A binder of the flagellar protein FlgN from the PVC group faces a chemically mixed site: a largely helical surface where a few leucines lie among glutamines and charges of both signs. It must cover the nonpolar patches while accommodating the polar groups around them. The binder here is a nanobody, numbered sequentially along its chain. All structures and outcomes are computational predictions, and none has been confirmed by experiment.

Target: MNTAEFLSSLAVELGDYLEVCGRAYQLVQEENRYLNSSSPRDAYSKSEERKELLERVSGAMVRIKAHKALWAKIPAGERVKHMNISQLIKQNMDLIMKTVMLDRENEKLMLKHGMVPPDRLPSSAQNNPGAVAGMYQRNQPGG

Starting nanobody: QVQLQESGGGLVQPGGSLRLSCAASGTIVSEVVMGWYRQAPGKERELVASIGFSGSTYYAESVEGRFTISRDNVKNTLYLQMNSLKPEDTAMYYCRDFSRPSWGQGTQVTVSS

Predicted starting complex, target first:
């Protein structure tokens, strides 16, 4: 595969990830709306879709991380010719970040309501050492 | 409920310019990732340009240097300025809010001599 074919394929893949991550953000926003309503347990209504979407987002994060590593090995002069790819990566990562941050807020609201939080995004769970252990977990990532 | 209304398409000669507009309601264009897709007959939809939360912009290689995505936060409107138009830019253009499932009806751009 030559460079042009690789970059075209990568742009399509990253565009597809924007769609997946956008749907995940929408779902987490909907859960947040329920948690701030008079019917917070309605946040569970999307649990099957959530599981599917979180798997897809986790896969996208793994692929994006791999692409960033390969991108970093390309000489700077070549990278400057294709800065559009780095912008698309940034858009994906920003969307994922907003989703993870809101999901952490939702977990806090669920615990306040005496609810059991569902599984979070794997990177968030892996970066929060107390996430699996406690029912009244504060959002304490390693930072 | 998000509603997106595209406008500004039309028939233009090669080398010409058009500005597409997308009036948004039910979403705030500066708080979401927004973009433009296009679909030519018999082709898949392709992402043409997108603008992120921080103002970061992406352009497909086929349009880079000719197209500019922007937003007006006061009017809550997304724009696509299209310069130096070519026959291969002929397509239906769609405004997209990546945080929502819906698509607009699109606006037709036809570049023909």
């Amino acid at each position: 595969m030559n460079t042009a074919e690789f970059l075209s394929s990568l742009a399509v893949e990253l565009g597809d990830y924007l769609e997946v991550c956008g749907r995940a953000y929408q779902l987490v926003q909907e859960e947040n709306r329920y948690l701030n309503s008079s019917s917070p347990r309605d946040a569970y209504s999307k649990s099957e879709e959530r599981k599917e979407l979180l798997e897809r987002v986790s896969g996208a994060m793994v692929r994006i991380k791999a692409h960033k590593a390969l991108w970093a090995k390309i000489p700077a002069g070549e990278r400057v010719k294709h800065m559009n790819i780095s912008q698309l990566i940034k858009q994906n990562m920003d969307l994922i970040m907003k989703t993870v941050m809101l999901d952490r807020e939702n977990e806090k609201l669920m615990l306040k309501h005496g609810m059991v939080p569902p599984d979070r995004l794997p990177s968030s769970a892996q970066n929060n050492p107390g996430a699996v252990a406690g029912m009244y977990q504060r959002n304490q990532p390693g930072g | 409920q998000v509603q997106l209304q595209e406008s500004g398409g039309g028939l233009v000669q090669p080398g010409g310019s058009l500005r597409l507009s997308c009036a948004a309601s039910g979403t705030i264009v500066s708080e979401v990732v927004m973009g433009w897709y296009r679909q030519a007959p018999g082709k898949e939809r392709e992402l043409v340009a997108s603008i992120g939360f921080s103002g970061s912009t992406y352009y497909a290689e086929s349009v880079e240097g000719r197209f500019t995505i922007s937003r007006d936060n006061v009017k809550n409107t997304l724009y696509l300025q299209m310069n130096s138009l070519k026959p291969e830019d002929t397509a239906m253009y769609y405004c997209r809010d990546f945080s929502r499932p819906s698509w607009g009806q699109g606006t037709q751009v036809t570049v023909s001599s």

In the starting model, binder CDR2 lies along the target from N84 to K98, while CDR3 meets target L18 and E19. Framework residues Y37 and E61 hydrogen-bond to target E19 and H82, respectively. Each variant is built from and compared with the incumbent, the best design so far.

The S50→T + T57→G + F98→M variant is predicted to bind far more weakly than the starting design. Binder S50 in CDR2 hydrogen-bonds to target Q91, T57 grazes target Q87 and Q91, and F98 in CDR3 rests against target L18 and E19. The variant has no reliable pose. Branching at 50, backbone flexibility at 57 or loss of the ring at 98 could each contribute.

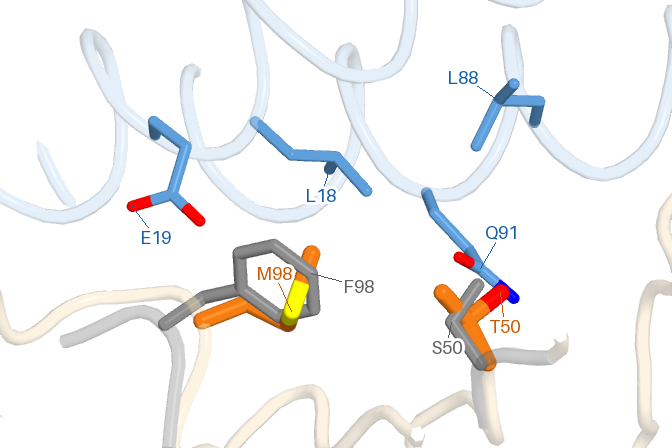
F98→M and S50→T overlaid on the earlier pose near target L18, E19, L88 and Q91, with old side chains gray, new ones orange and target residues blue. Only one of the repeated predictions is pictured each time, with dashes for its possible hydrogen bonds; only those that persist from model to model count as bonds in the text.

R96→E leaves the nanobody a weaker binder in the prediction. This CDR3 arginine forms a salt bridge with target E19, whereas the glutamate pairs with target K98 in a different pose. Reversing the charge probably makes the original placement against E19 unfavorable.

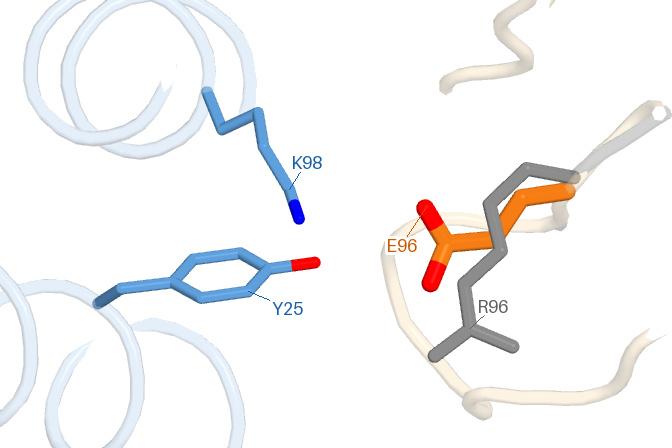
R96→E with target Y25 and K98, the old binder overlaid on the new pose.

In CDR2, Y58→P is expected to hinder binding severely. The tyrosine lies against target N84 and L88, and with proline no dependable pose emerges. Proline offers less reach and removes a backbone NH, so it may both uncover this patch and distort the binder's strand.

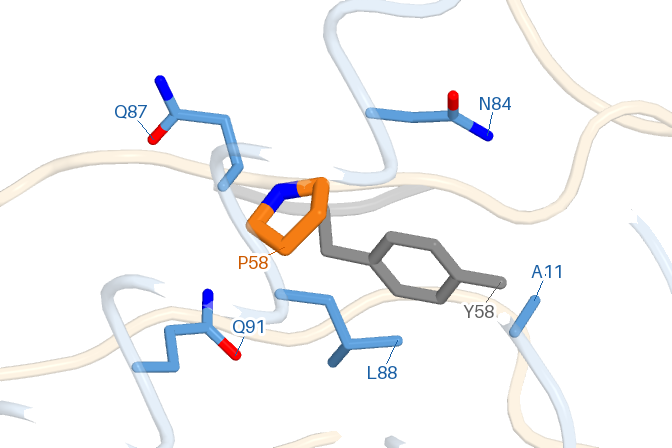
Y58→P overlaid on the earlier pose near target N84, Q87, L88 and Q91.

The Y58→L + F98→Y + S99→L variant is modelled as associating far less readily than the incumbent, and its placement is uncertain. It alters the side chains covering target L88 and L18, and adds bulk where binder S99 only skims target G22, Y25 and Q26. No single substitution can be blamed.

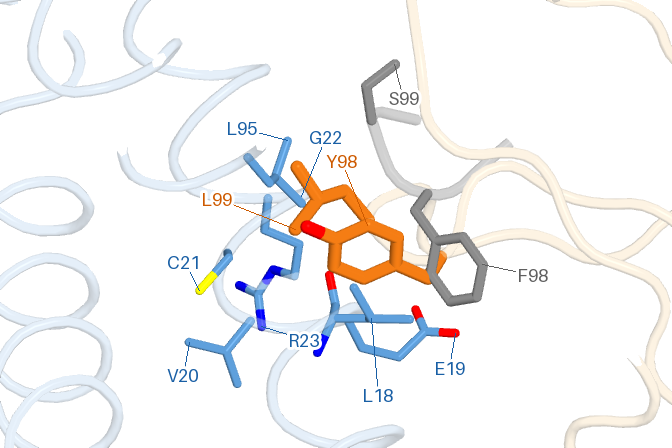
F98→Y and S99→L overlaid on the earlier pose near target L18, E19, G22 and R23.

The S56→D variant should, by the prediction, bind more strongly, and it becomes the incumbent. Like serine, this CDR2 aspartate packs against target K90 and makes a backbone hydrogen bond to target Q91. It adds a further hydrogen bond to Q91, and binder S54 gains one to K90. These bonds, and perhaps attraction to the lysine, appear to outweigh the like charge of nearby target D94.

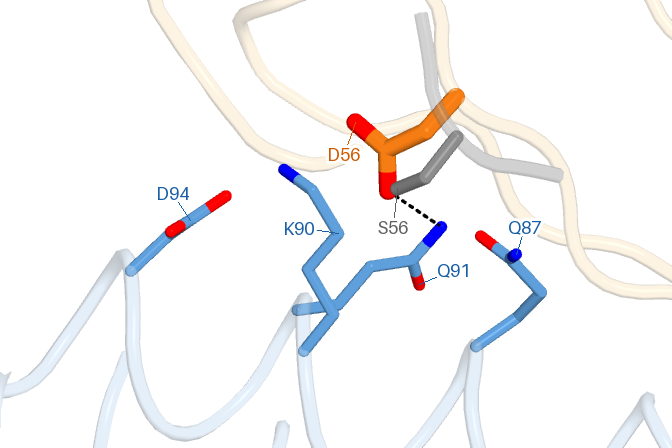
S56→D with target Q87, K90, Q91 and D94.

F53→L + S99→G + R100→H yields a stronger predicted binder, and all three substitutions are carried forward. In CDR2, L53 keeps the phenylalanine's contacts with target D94, L95 and K98 but loses that with Y25. In CDR3, G99 forms a backbone hydrogen bond to target E19 where serine made only glancing contacts, and F98 gains one to target Q26. H100, like the arginine, hardly reaches Q26. Glycine may let the loop settle closer, although its contribution is not isolated.

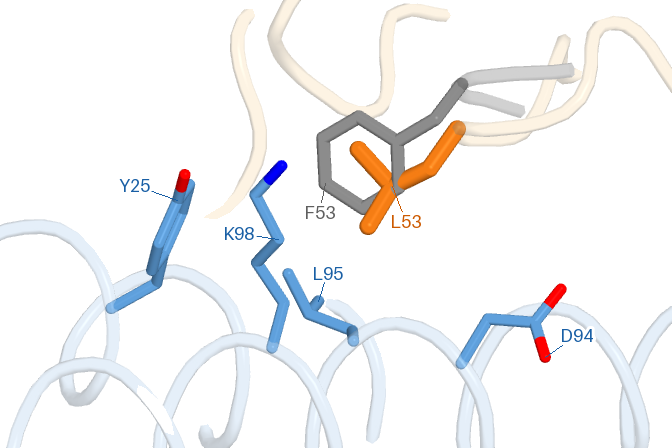
F53→L with target Y25, D94, L95 and K98.

For this binder, T57→L is computed to be about neutral, so threonine stays. The backbone hydrogen bond from position 57 to target Q87 gives way to marginal contact with Q87 and Q91, while binder S54 gains a bond to target D94. The side chain at 57 seems to contribute little.

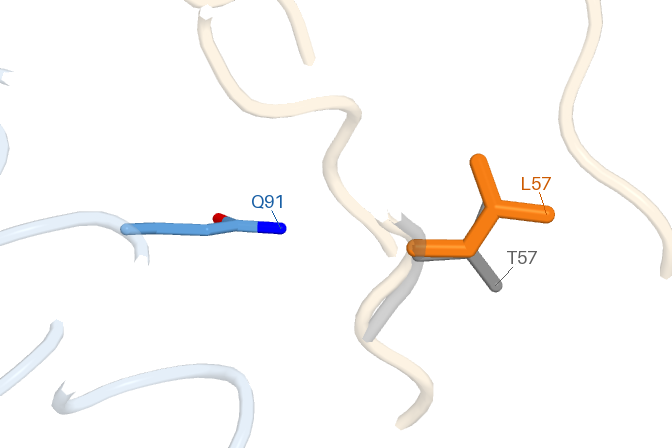
T57→L with target Q91.

With Y58→M, the nanobody is predicted to associate more readily, and this variant becomes the incumbent. Methionine retains the tyrosine's packing on target N84 and L88 and extends it to Q87, although binder Y59 loses a backbone hydrogen bond to N84. A long, flexible, unbranched side chain plausibly follows this surface better than a rigid ring, with a reach that proline lacks.

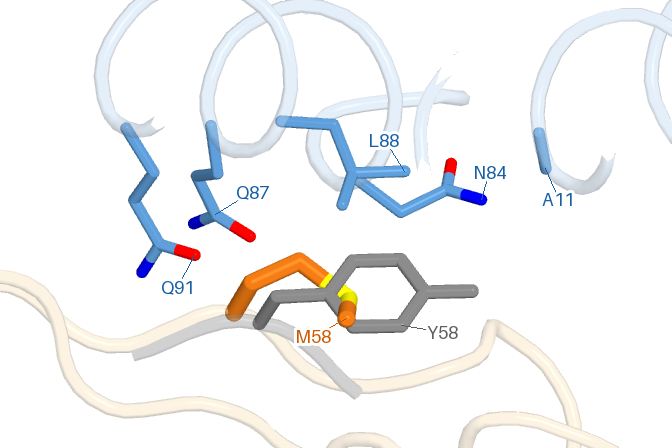
Y58→M with target N84, Q87, L88 and Q91.

The G52→E variant is expected to show much weaker binding. Where the CDR2 glycine scarcely meets target Q91, glutamate packs against it and forms a salt bridge with target K98, but also approaches the like charge of target D94. Binder E31, V33 and L53 gain contacts with target Q29, L18 and Y25, respectively. However, L53 leaves target L95, and the hydrogen bonds from binder S54 to target K90 and from binder F98 to target Q26 disappear. The added bulk and charge apparently disturb the fit by more than the new contacts repay.

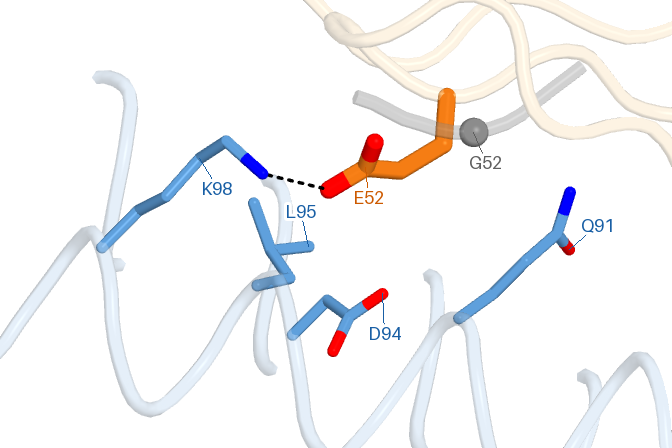
G52→E with target Q91, D94, L95 and K98.

S54→G + D97→F + G99→R makes the nanobody a far weaker binder in the calculation, with no credible pose. All three original residues make hydrogen bonds: S54 to target K90, D97 to target Q26, and the G99 backbone to target E19. Lost polar groups and crowding in CDR3 are both plausible causes that cannot be separated here.

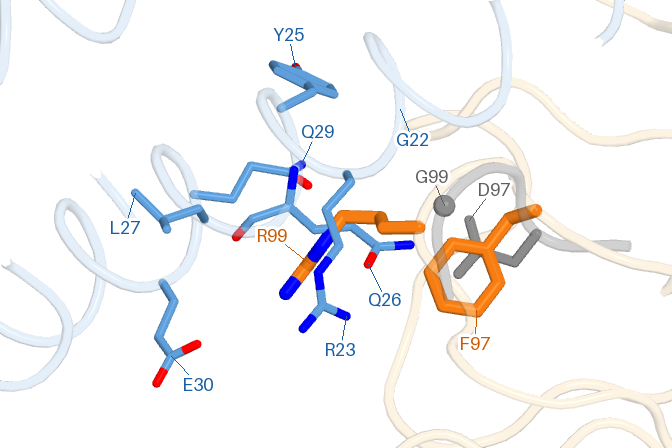
G99→R and D97→F overlaid on the earlier pose near target G22, R23, Y25 and Q26.

D56→Q is predicted to hinder binding greatly, and the pose becomes uncertain. In the incumbent, aspartate lies against target K90 and bonds through its backbone to target Q91. Glutamine would remove the repulsion from target D94, but it is longer and cannot attract the lysine by charge. Because neutral serine also supports a pose, length may matter as well as charge.

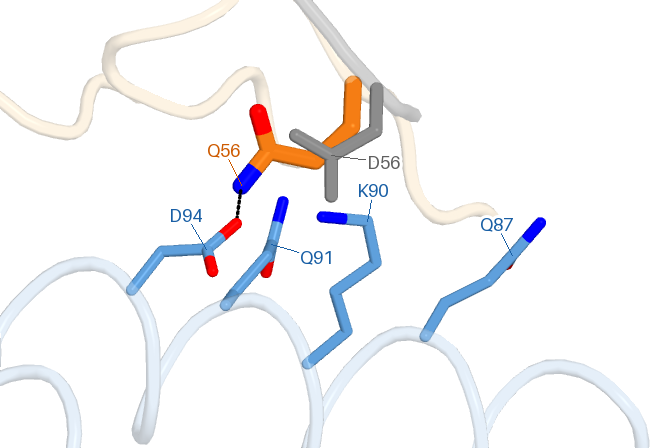
D56→Q with target Q87, K90, Q91 and D94.

The S54→N variant is modelled as associating about as readily as the incumbent, which is retained. The serine's hydrogen bond to target K90 is exchanged for one from asparagine to target D94. Either partner seems adequate for a small polar residue at this CDR2 position.

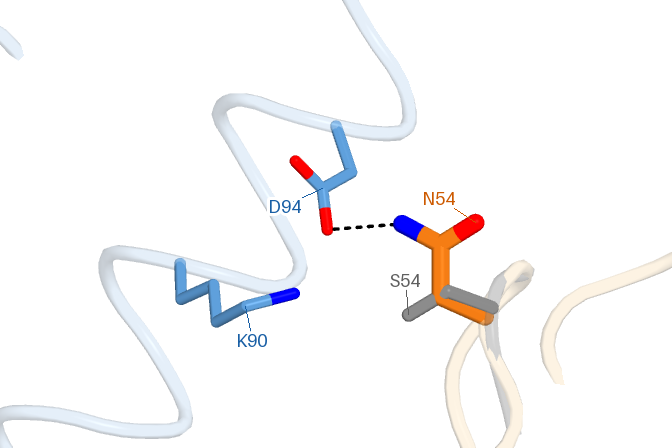
S54→N with target K90 and D94.

The G99→D variant is predicted to bind much more weakly. The backbone hydrogen bond to target E19 is lost, and the nanobody adopts another pose in which the aspartate pairs with target K68. A carboxylate probably suits the neighborhood of E19 poorly, and its side chain may also crowd the loop.

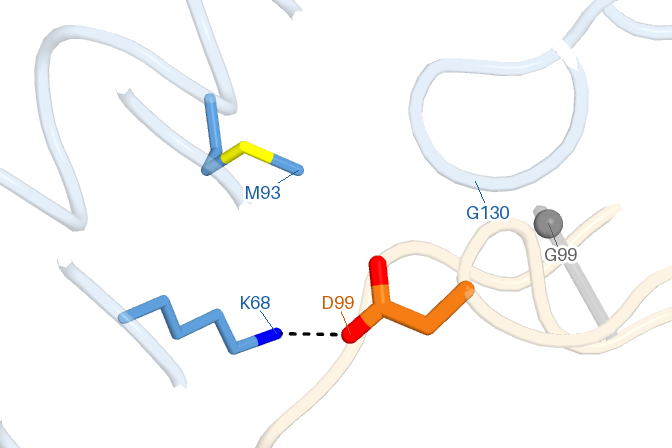
G99→D with target K68, M93 and G130, the old binder overlaid on the new pose.

S50→H leaves a far weaker binder according to the model, which finds no trustworthy pose. The serine hydroxyl hydrogen-bonds to target Q91, and an imidazole ring is probably too large to take its place. The earlier result with threonine is compatible with tight space here, though that variant carries other substitutions.

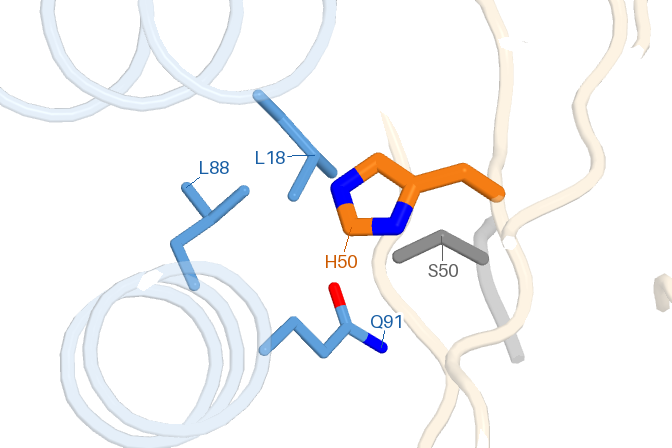
S50→H overlaid on the earlier pose near target L18, L88 and Q91.

In CDR1, E31→Y is expected to make little difference to binding and is not adopted. Both side chains only brush target Y25 and Q29, which suggests a peripheral position. Binder L53 gains packing on Y25 without evident benefit.

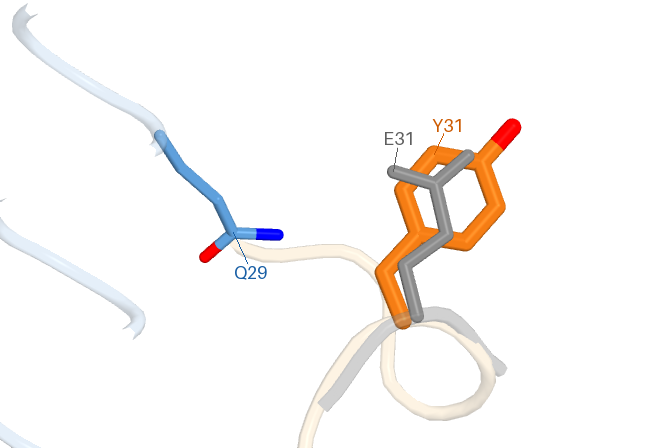
E31→Y with target Q29.

The T57→S variant is predicted to associate about as readily as the incumbent, so threonine again stays. Serine makes a backbone hydrogen bond to target Q87, which threonine only grazes in the current model. As with leucine, the presence or absence of this bond appears to matter little.

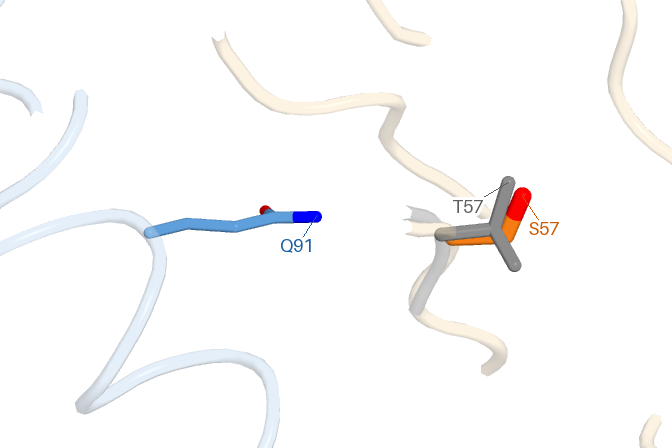
T57→S with target Q91.

The best design overall carries F53→L + S56→D + Y58→M + S99→G + R100→H. Its interface is modelled with confidence, and its predicted binding is far stronger than that of the starting nanobody.

Final nanobody: QVQLQESGGGLVQPGGSLRLSCAASGTIVSEVVMGWYRQAPGKERELVASIGLSGDTMYAESVEGRFTISRDNVKNTLYLQMNSLKPEDTAMYYCRDFGHPSWGQGTQVTVSS

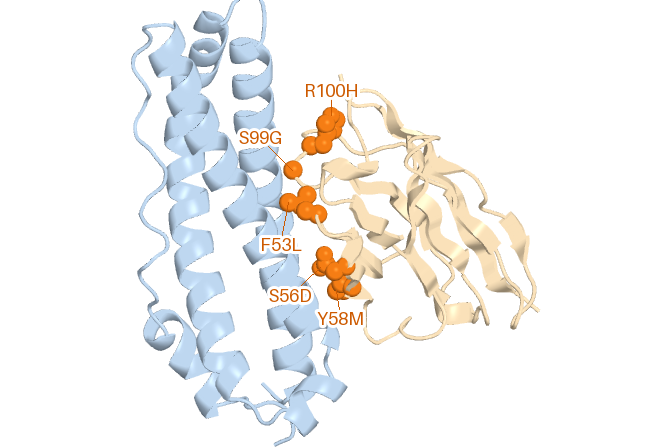
The final complex, with the target pale blue, the binder pale orange and side chains that differ from the start shown as orange spheres.

The predictions favor a binder that covers the target's leucines with nonpolar side chains and meets the polar surroundings with compact ones. Binder M58, preferred over tyrosine, covers target L88 and its neighbors. Binder V33 and L53 cover target L95, and F98 covers L18. Along target K90 and Q91, the favored CDR2 has serine at 50, glycine at 52, serine or asparagine at 54, and aspartate at 56. Target E19 is held by binder R96, Y37 and the G99 backbone, while binder D97 and the F98 backbone bond to target Q26, and binder E61 to target H82.

Binder positions 31 and 57 tolerate the single substitutions tried. The predictions argue against acidic residues at 96 or 99, histidine at 50, glutamate at 52, glutamine at 56 and proline at 58, even where a substitution offers a new salt bridge.